# Reading a nanobody interface on a ferredoxin, swap by swap

The target is a 2Fe-2S ferredoxin from Comamonadaceae, a member of a family of small electron-carrying proteins.

Target sequence: MSTHVSTQAEAIQCEADGFEFEAVPGRTLMQALKDTGFDIEASCEGCLVCATCHVVLAPEWYERLGPPAADEQALLDCLAVTSPTSRLSCQIVLASEMHGLSVEIPR

The binder is a nanobody, with three binding loops called CDR1, CDR2 and CDR3.

Starting binder: QVQLVESGGGLVQAGGSLRLSCAASGISSKLAAMAWYRQDPGKQRALVARIISSGRTDYDDSVKGRFTISRDNAKNTVHLQMNSLKPEDTAVYYCNAEDPKYRENYWGQGTQVTVSS

This is the structural model for those sequences.
């Protein structure tokens, strides 16, 4: 198996709210969004005690990634407004097969 | 206040070259992308080239191999090296910057490129 990392070869392309960015697999989507400069809330920093890192996945990506786990769903259920494809970005660990991931950041 | 200022346009003979430059000022946030668009009379702006902060580029098919986009993230500047210019490259070229923090697109005032045959 290869352990070498090349520029661009391990990065995946993502977009949020129509703004394209690249992210490194192994990091959470929340971390990648913050690093890119999106003003995403992340009050609990991924500790599953808040839902401020809420994103809405494109339908094809929700189908590929699957529904949230029970603890994540419980936090999503506390939000006043969600989408059928809502997830918490702190619970999405980026992987190489997620090239083309598309999300929206609710306001 | 954010301002994008283009320079480098002008009149050039077919086969010649121009280098467009754009400097963004008043930016306090990271820019996800910078780009050049063109606008022909009576048409909507069309993407010519885009470069994201990681350095990846996208080009319109009509300019691949002739135009090169580059950016300096520290200075928030973007350049378009336009080689082998053709009369059909004649247009107003606009600088664009994408600000993910405010979910805004910023635009310059445009610079005219005219390629004479």
């Amino acid at each position: 198996m290869s352990t070498h990392v090349s520029t661009q070869a391990e990065a995946i392309q993502c977009e949020a709210d129509g703004f394209e960015f690249e992210a490194v697999p192994g990091r959470t989507l929340m971390q990648a969004l913050k690093d890119t400069g999106f003003d995403i809330e992340a009050s609990c920093e991924g500790c599953l005690v808040c839902a401020t890192c809420h994103v809405v996945l494109a339908p094809e990506w929700y189908e590929r990634l699957g529904p949230p786990a029970a603890d994540e769903q419980a936090l999503l259920d506390c939000l006043a407004v969600t989408s059928p494809t809502s997830r918490l970005s702190c619970q999405i660990v980026l992987a190489s097969e997620m090239h083309g991931l598309s999300v929206e950041i609710p306001r | 206040q954010v301002q994008l200022v283009e320079s480098g346009g002008g009149l050039v003979q077919a086969g010649g070259s121009l280098r467009l430059s754009c400097a963004a000022s008043g930016i306090s946030s990271k820019l996800a992308a910078m780009a050049w668009y063109r606008q022909d009379p009576g048409k909507q702006r069309a993407l010519v080239a885009r470069i994201i902060s990681s350095g990846r580029t996208d080009y319109d098919d009509s300019v691949k191999g002739r135009f090169t986009i580059s950016r300096d993230n520290a200075k928030n500047t973007v350049h378009l090296q336009m080689n082998s210019l053709k009369p059909e490259d004649t247009a107003v070229y606009y600088c664009n910057a994408e600000d993910p923090k405010y979910r805004e697109n910023y635009w310059g005032q445009g610079t005219q490129v005219t390629v004479s045959s």

Numbering runs sequentially along each chain rather than following an antibody scheme. The target's site includes strand residues Q13 and F19 to E22, a helix end at K34 to T36, and loop residues D17, G37 to D39 and I105 to R107. It mixes acidic side chains with hydrophobic ones. At the start, CDR1 meets the helix end, CDR2 lies by E20 to E22, and CDR3 covers the area around F19.

Every structure and outcome here is computed, and nothing is measured in a lab. Each trial makes swaps in the binder and is compared with the working design, the best one so far.

## Trial 1: R103Y

Q: R103, in CDR3, forms a salt bridge with the target's D17 and rests on F19, I105 and R107, whose positive charge it shares. Is predicted binding lost with R103Y?

A: No, it's gained, and R103Y enters the working design. The tyrosine lies against the target's D17, F19 and R107, while binder K30 picks up target G37 and binder P100 picks up F19. Relief from charge repulsion may outweigh the lost salt bridge here.

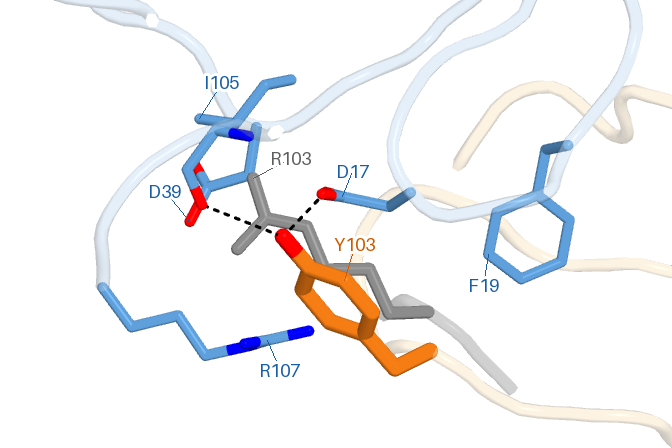
R103Y near target D17, F19, I105 and R107, with the old side chain gray, the new one orange and the target's residues blue. The close-ups each come from a single predicted structure, whose polar contacts are dashed; the discussion ignores those that don't recur across predictions.

## Trial 2: D99S

Q: D99, in CDR3, only grazes the target's F19. What verdict would you give D99S?

A: Unfavourable; predicted binding goes far down. No reliable pose emerges, and so faint a contact cannot explain why. Perhaps the swap affects the loop's shape.

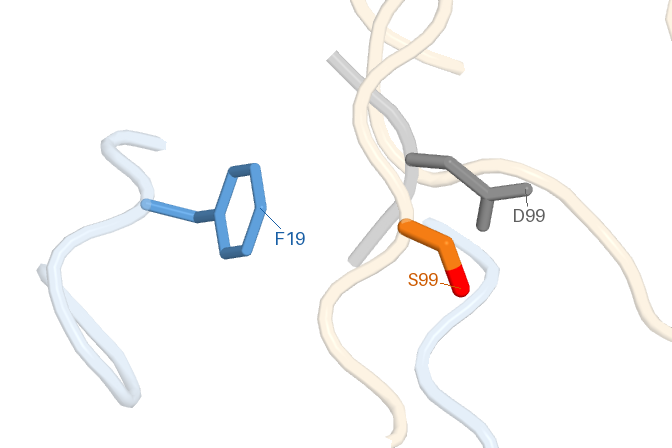
D99S beside target F19.

## Trial 3: I52T/S53K/S54Y/E98S

Q: In CDR2, I52 and S54 lean on the target's E22, S54 also hydrogen-bonds to it, and S53 has no lasting contact. E98, in CDR3, rests on target F19. Say we engineer in I52T/S53K/S54Y/E98S. Gain, loss, or no real change?

A: A large predicted loss, with the binder's placement left uncertain. Three contacting residues change at once, so no single swap can take the blame.

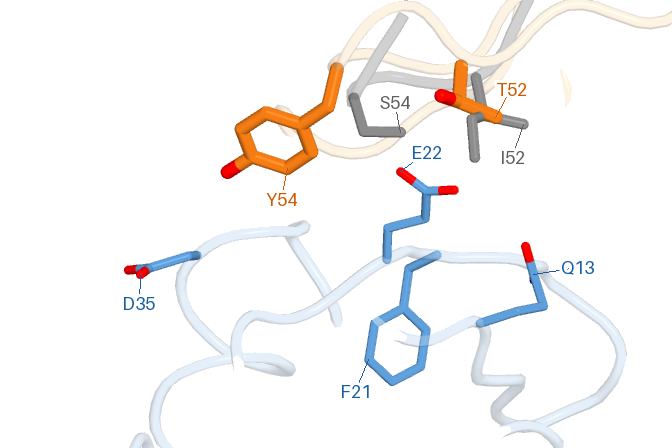
S54Y and I52T with target Q13, F21, E22 and D35.

## Trial 4: S54R

Q: S54 hydrogen-bonds to the target's acidic E22. Could S54R cost the binder some of its grip?

A: Yes, the predicted grip loosens greatly, and no dependable complex forms. Arginine could in principle pair with glutamate, but it is probably too long for a spot where serine already reaches.

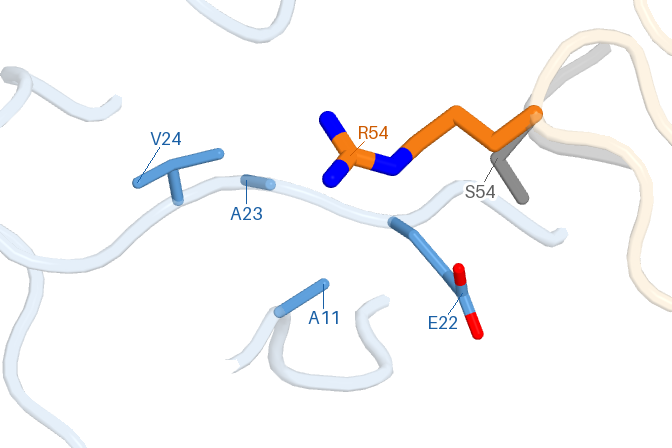
S54R among target A11, E22, A23 and V24.

## Trial 5: S54G

Q: Glycine removes the side chain with which S54 touches the target's E22. Is predicted binding lost with S54G?

A: Yes, it declines steeply, and the pose is unresolved. Crowding cannot be the cause this time, which suggests that the serine hydroxyl itself matters.

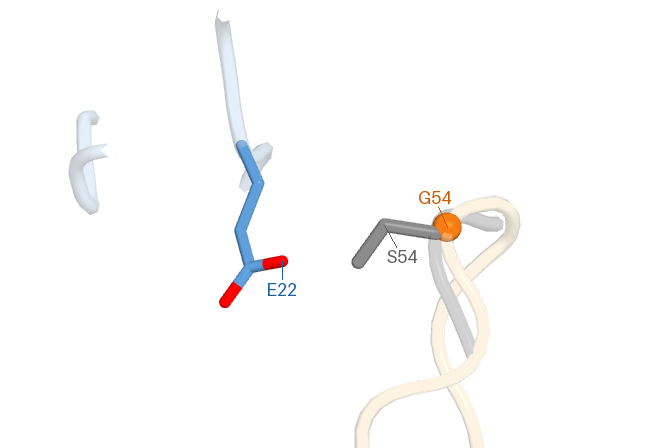
S54G next to target E22.

## Trial 6: K30Y

Q: K30, in CDR1, hydrogen-bonds to the backbone of the target's D35 and lies along T36 and G37. What is your verdict on K30Y?

A: Unfavourable; modelled binding drops sharply, with no trustworthy pose. A helix end exposes backbone carbonyls that suit lysine's flexible, positive side chain, and a stiff, neutral ring probably serves them poorly.

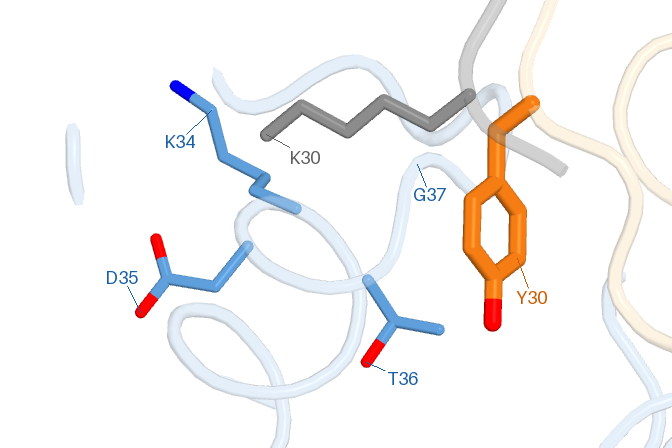
K30Y by target K34, D35, T36 and G37.

## Trial 7: S54K/D99N/P100K/K101I

Q: S54 bonds to the target's E22, and D99 brushes F19. P100 sits on target F19, G37 and F38, and K101 on D39. Suppose we make S54K/D99N/P100K/K101I. Gain, loss, or no real change?

A: Loss, and a large one in the prediction, which finds no clear placement. Losing the serine could be enough, though replacing proline with a charged residue on an aromatic patch may also hurt.

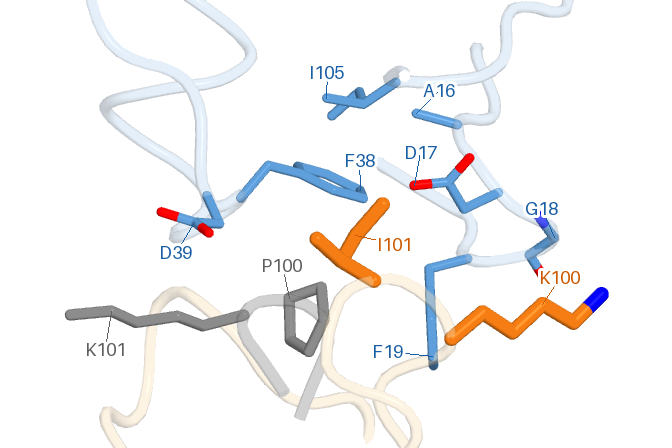
K101I and P100K near target D17, F19, F38 and D39.

## Trial 8: R56Y

Q: R56, in CDR2, hydrogen-bonds to the target's Q13, forms salt bridges with E20 and E22, and leans on E22. Could R56Y weaken the hold?

A: Yes, the computed hold is far weaker, and the binder finds no settled position. The two glutamates likely need a positive partner, which tyrosine cannot supply.

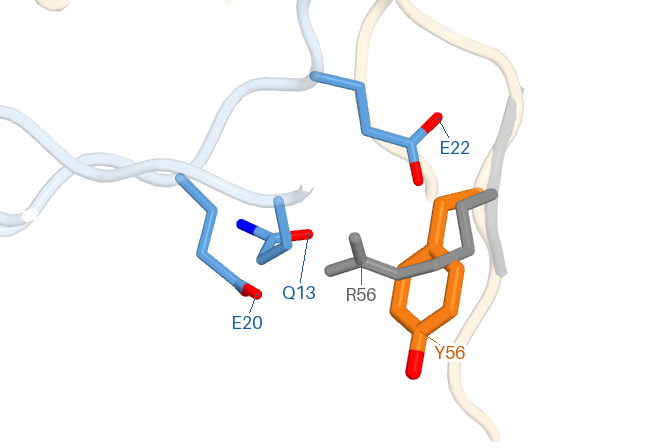
R56Y with target Q13, E20 and E22.

## Trial 9: S54N

Q: Asparagine is polar, like the S54 that bonds to the target's E22. Is binding expected to suffer with S54N?

A: Yes, predicted binding falls a long way, again without a credible pose. Being able to donate a hydrogen bond is apparently not enough; serine's size and geometry seem to count too.

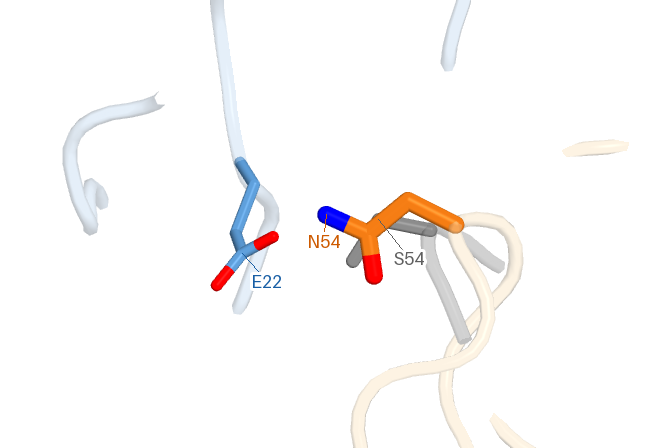
S54N beside target E22.

## Trial 10: A32S/I52L/Y103R/E104R

Q: A32, in CDR1, skims the target's E20 and T36, and I52 rests on E22. In CDR3, Y103 contacts target D17, F19 and R107, while E104 hardly reaches F19. How would you judge A32S/I52L/Y103R/E104R?

A: Favourable; predicted binding goes up, and all four swaps carry forward. L52 now lies on the target's F21. The restored R103 regains its salt bridge to D17 and touches F19 and I105, while S32 and R104 stay peripheral. Binder P100 trades target F19 for T36.

Better hydrophobic packing may help, as may extra positive charge facing an acidic site. No swap is isolated, so this does not show that arginine beats tyrosine at 103.

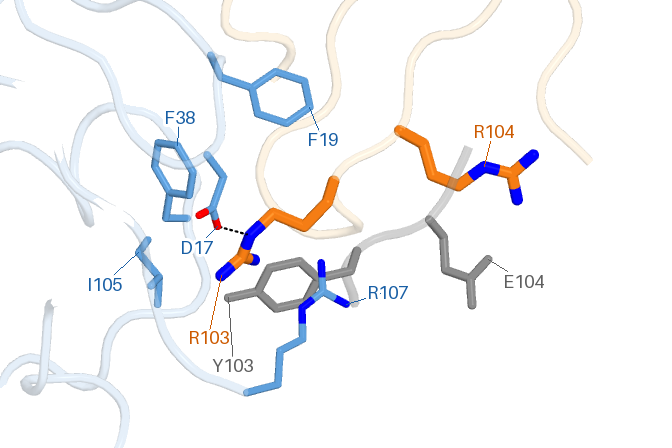
Y103R and E104R near target D17, F19, F38, I105 and R107.

## Trial 11: D99N

Q: D99 still just brushes the target's F19. Say we put in D99N, keeping the shape but dropping the charge. Gain, loss, or no real change?

A: A predicted loss. N99 makes the same faint contact, so the contacts offer no explanation. Removing the negative charge is evidently not enough to help.

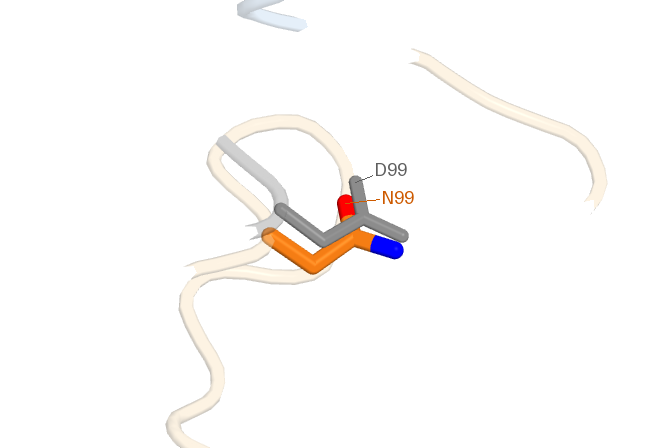
A close-up of D99N, with no target residue near enough to draw.

## Trial 12: D99G

Q: Could D99G, removing a side chain that scarcely meets the target's F19, cost any grip?

A: Yes, the modelled grip loosens severely, and no convincing pose remains. Glycine may make the loop too flexible just before P100, though that is an inference.

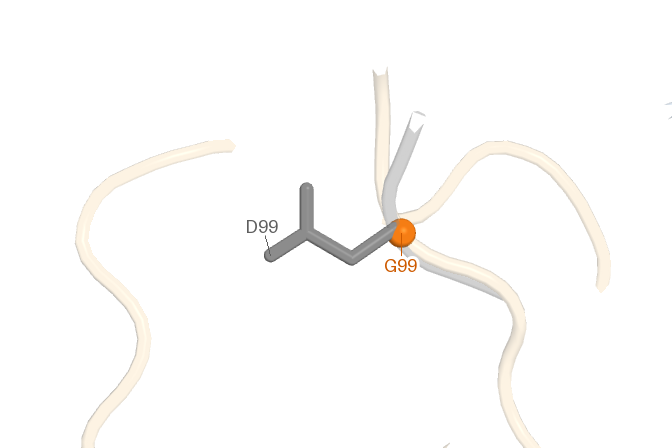
A close-up of D99G, without any target residue in drawing range.

## Trial 13: D99S

Q: D99 keeps its marginal contact with the target's F19, and the working design now carries the swaps of trial 10. Is predicted binding lost with D99S?

A: No, it's gained, and D99S joins the working design. S99 itself still only grazes F19, but its neighbours shift. P100 moves from target T36 back to F19, and R103 exchanges packing against I105 for a hydrogen bond to that residue's backbone.

The same swap is a large predicted loss in trial 2. Position 99 therefore seems to act indirectly, through a loop shape that depends on the surrounding sequence.

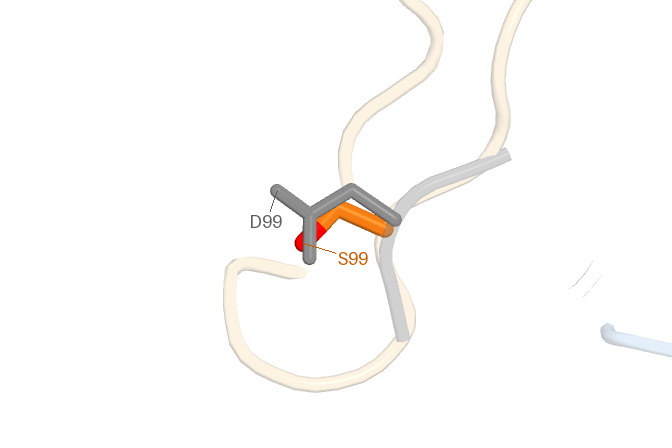
A close-up of D99S, with no target residue close enough to show.

## Trial 14: K30R/S99D/Y102D/R104E

Q: K30 holds the target's D35 backbone and touches T36 and G37. S99 and R104 skim F19, and Y102, in CDR3, has no regular contact. What verdict would you give K30R/S99D/Y102D/R104E?

A: Unfavourable; predicted binding falls heavily. R30 keeps the hydrogen bond but loses the packing, and P100 leaves target F19. New contacts from L52 to target E22, and from R103 to D17 and F38, do not compensate. Three added acids may be unwelcome near an acidic site, but their effect cannot be separated from K30R.

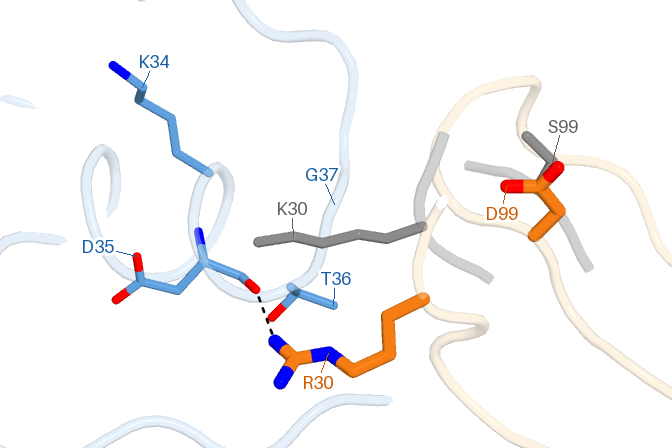
K30R and S99D, with target K34, D35, T36 and G37.

## Trial 15: L52S/S54K/K101H/N105Q

Q: L52 rests on the target's E20 and F21, and S54 bonds to E22. In CDR3, K101 makes a backbone-to-backbone hydrogen bond with target G37, and N105 grazes F19. Say we build L52S/S54K/K101H/N105Q. Gain, loss, or no real change?

A: A large computed loss, with no reliable docking. The two CDR2 swaps are plausible causes, since they remove a hydrophobic contact and the serine hydroxyl, but the group hides their separate effects.

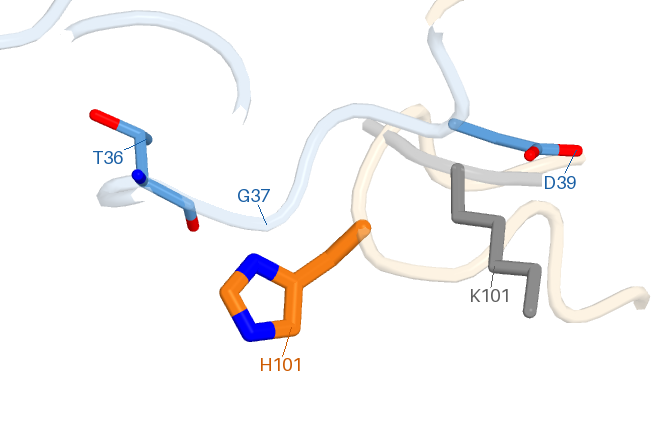
K101H by target T36, G37 and D39.

## Trial 16: L52F

Q: L52 sits against the target's E20 and F21. Could L52F cost the binder some grip?

A: Yes, the predicted grip loosens. F52 keeps the contact with E20 but loses F21. The flat, larger ring probably fits this spot less well than a branched aliphatic side chain.

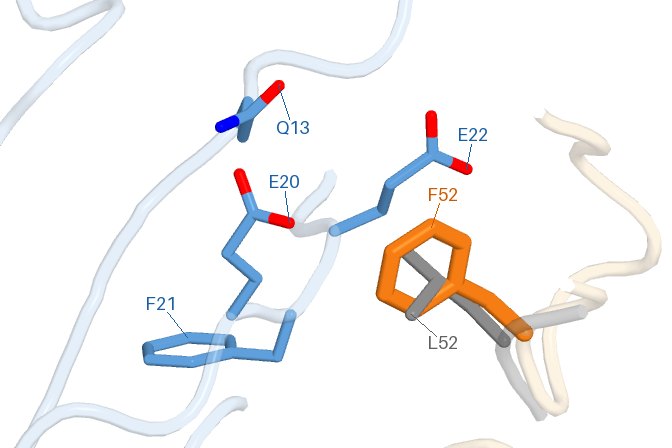
L52F with target Q13, E20, F21 and E22.

## Trial 17: R56S/E98N/S99W/R103Q

Q: R56 pairs with the target's E20 and leans on E22, E98 rests on F19, and S99 brushes it. R103 pairs with target D17, bonds to the I105 backbone, and touches F19 and the like-charged R107. Is predicted binding lost with R56S/E98N/S99W/R103Q?

A: Yes, it declines drastically, leaving the pose undefined. Two salt bridges are removed and a bulky ring enters a sensitive loop position; any of these could contribute.

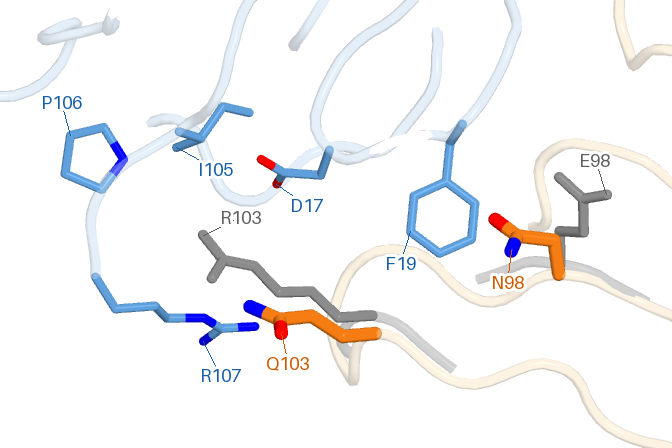
R103Q and E98N near target D17, F19, I105, P106 and R107.

## Trial 18: K30R/S99D/K101R/R104E

Q: K30 contacts the target's D35 backbone, T36 and G37. K101 bonds to G37 through its backbone, while S99 and R104 lightly touch F19. What is your verdict on K30R/S99D/K101R/R104E?

A: Unfavourable; predicted binding goes far down. R30 bonds to the backbone of target K34 instead and loses its packing, while R101 keeps the G37 bond. P100 slips from target F19 to T36, and R103 gains packing on I105. Trial 14 shares K30R/S99D/R104E, which casts suspicion on that trio without singling out a member.

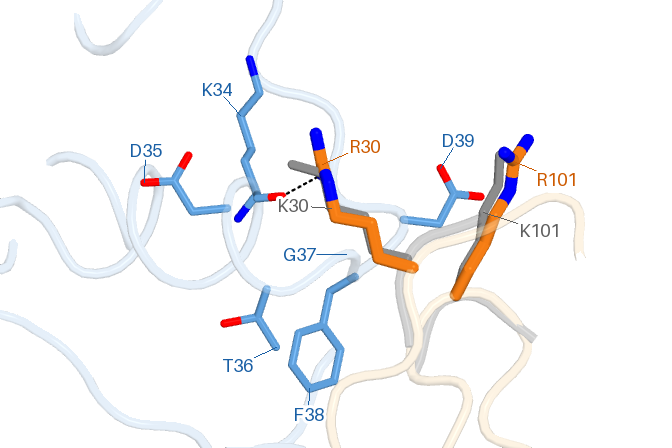
K30R and K101R along target K34 to D39.

## What this target wants from a binder

The best design comes from trial 13. It differs from the start by A32S/I52L/D99S/E104R and is predicted to bind far better, although its modelled interface is only moderately confident.

Final binder: QVQLVESGGGLVQAGGSLRLSCAASGISSKLSAMAWYRQDPGKQRALVARILSSGRTDYDDSVKGRFTISRDNAKNTVHLQMNSLKPEDTAVYYCNAESPKYRRNYWGQGTQVTVSS

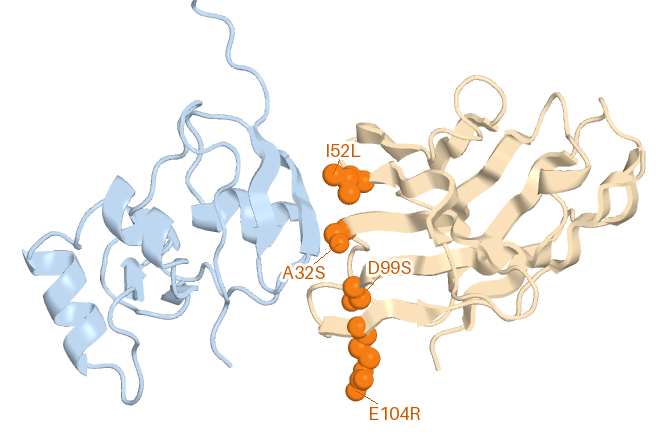
The whole final complex, with the target pale blue, the binder pale orange and the side chains that differ from the start as orange spheres.

In CDR2, the predictions favor positive charge and a close fit against the target's acidic strand. R56 and R50 pair with target E20, and S54 hydrogen-bonds to E22. Position 52 suits an aliphatic side chain, with leucine reaching target F21. In CDR1, they favor lysine at 30 against the helix end.

In CDR3, the favored design covers the target's F19 with E98, P100 and R103, and ties the K101 backbone to G37. Position 103 accepts a large side chain, either tyrosine or an arginine paired with target D17. Serine at 99 helps only in the design carrying the trial 10 swaps.

The predictions argue against replacing S54, neutralizing R56, putting an aromatic ring at 30 or 52, or placing glycine or asparagine at 99. Less certainly, they disfavor adding acids to CDR3 or using arginine at 30. Even a position with almost no target contact deserves care, and a swap there is worth retesting when the sequence around it changes.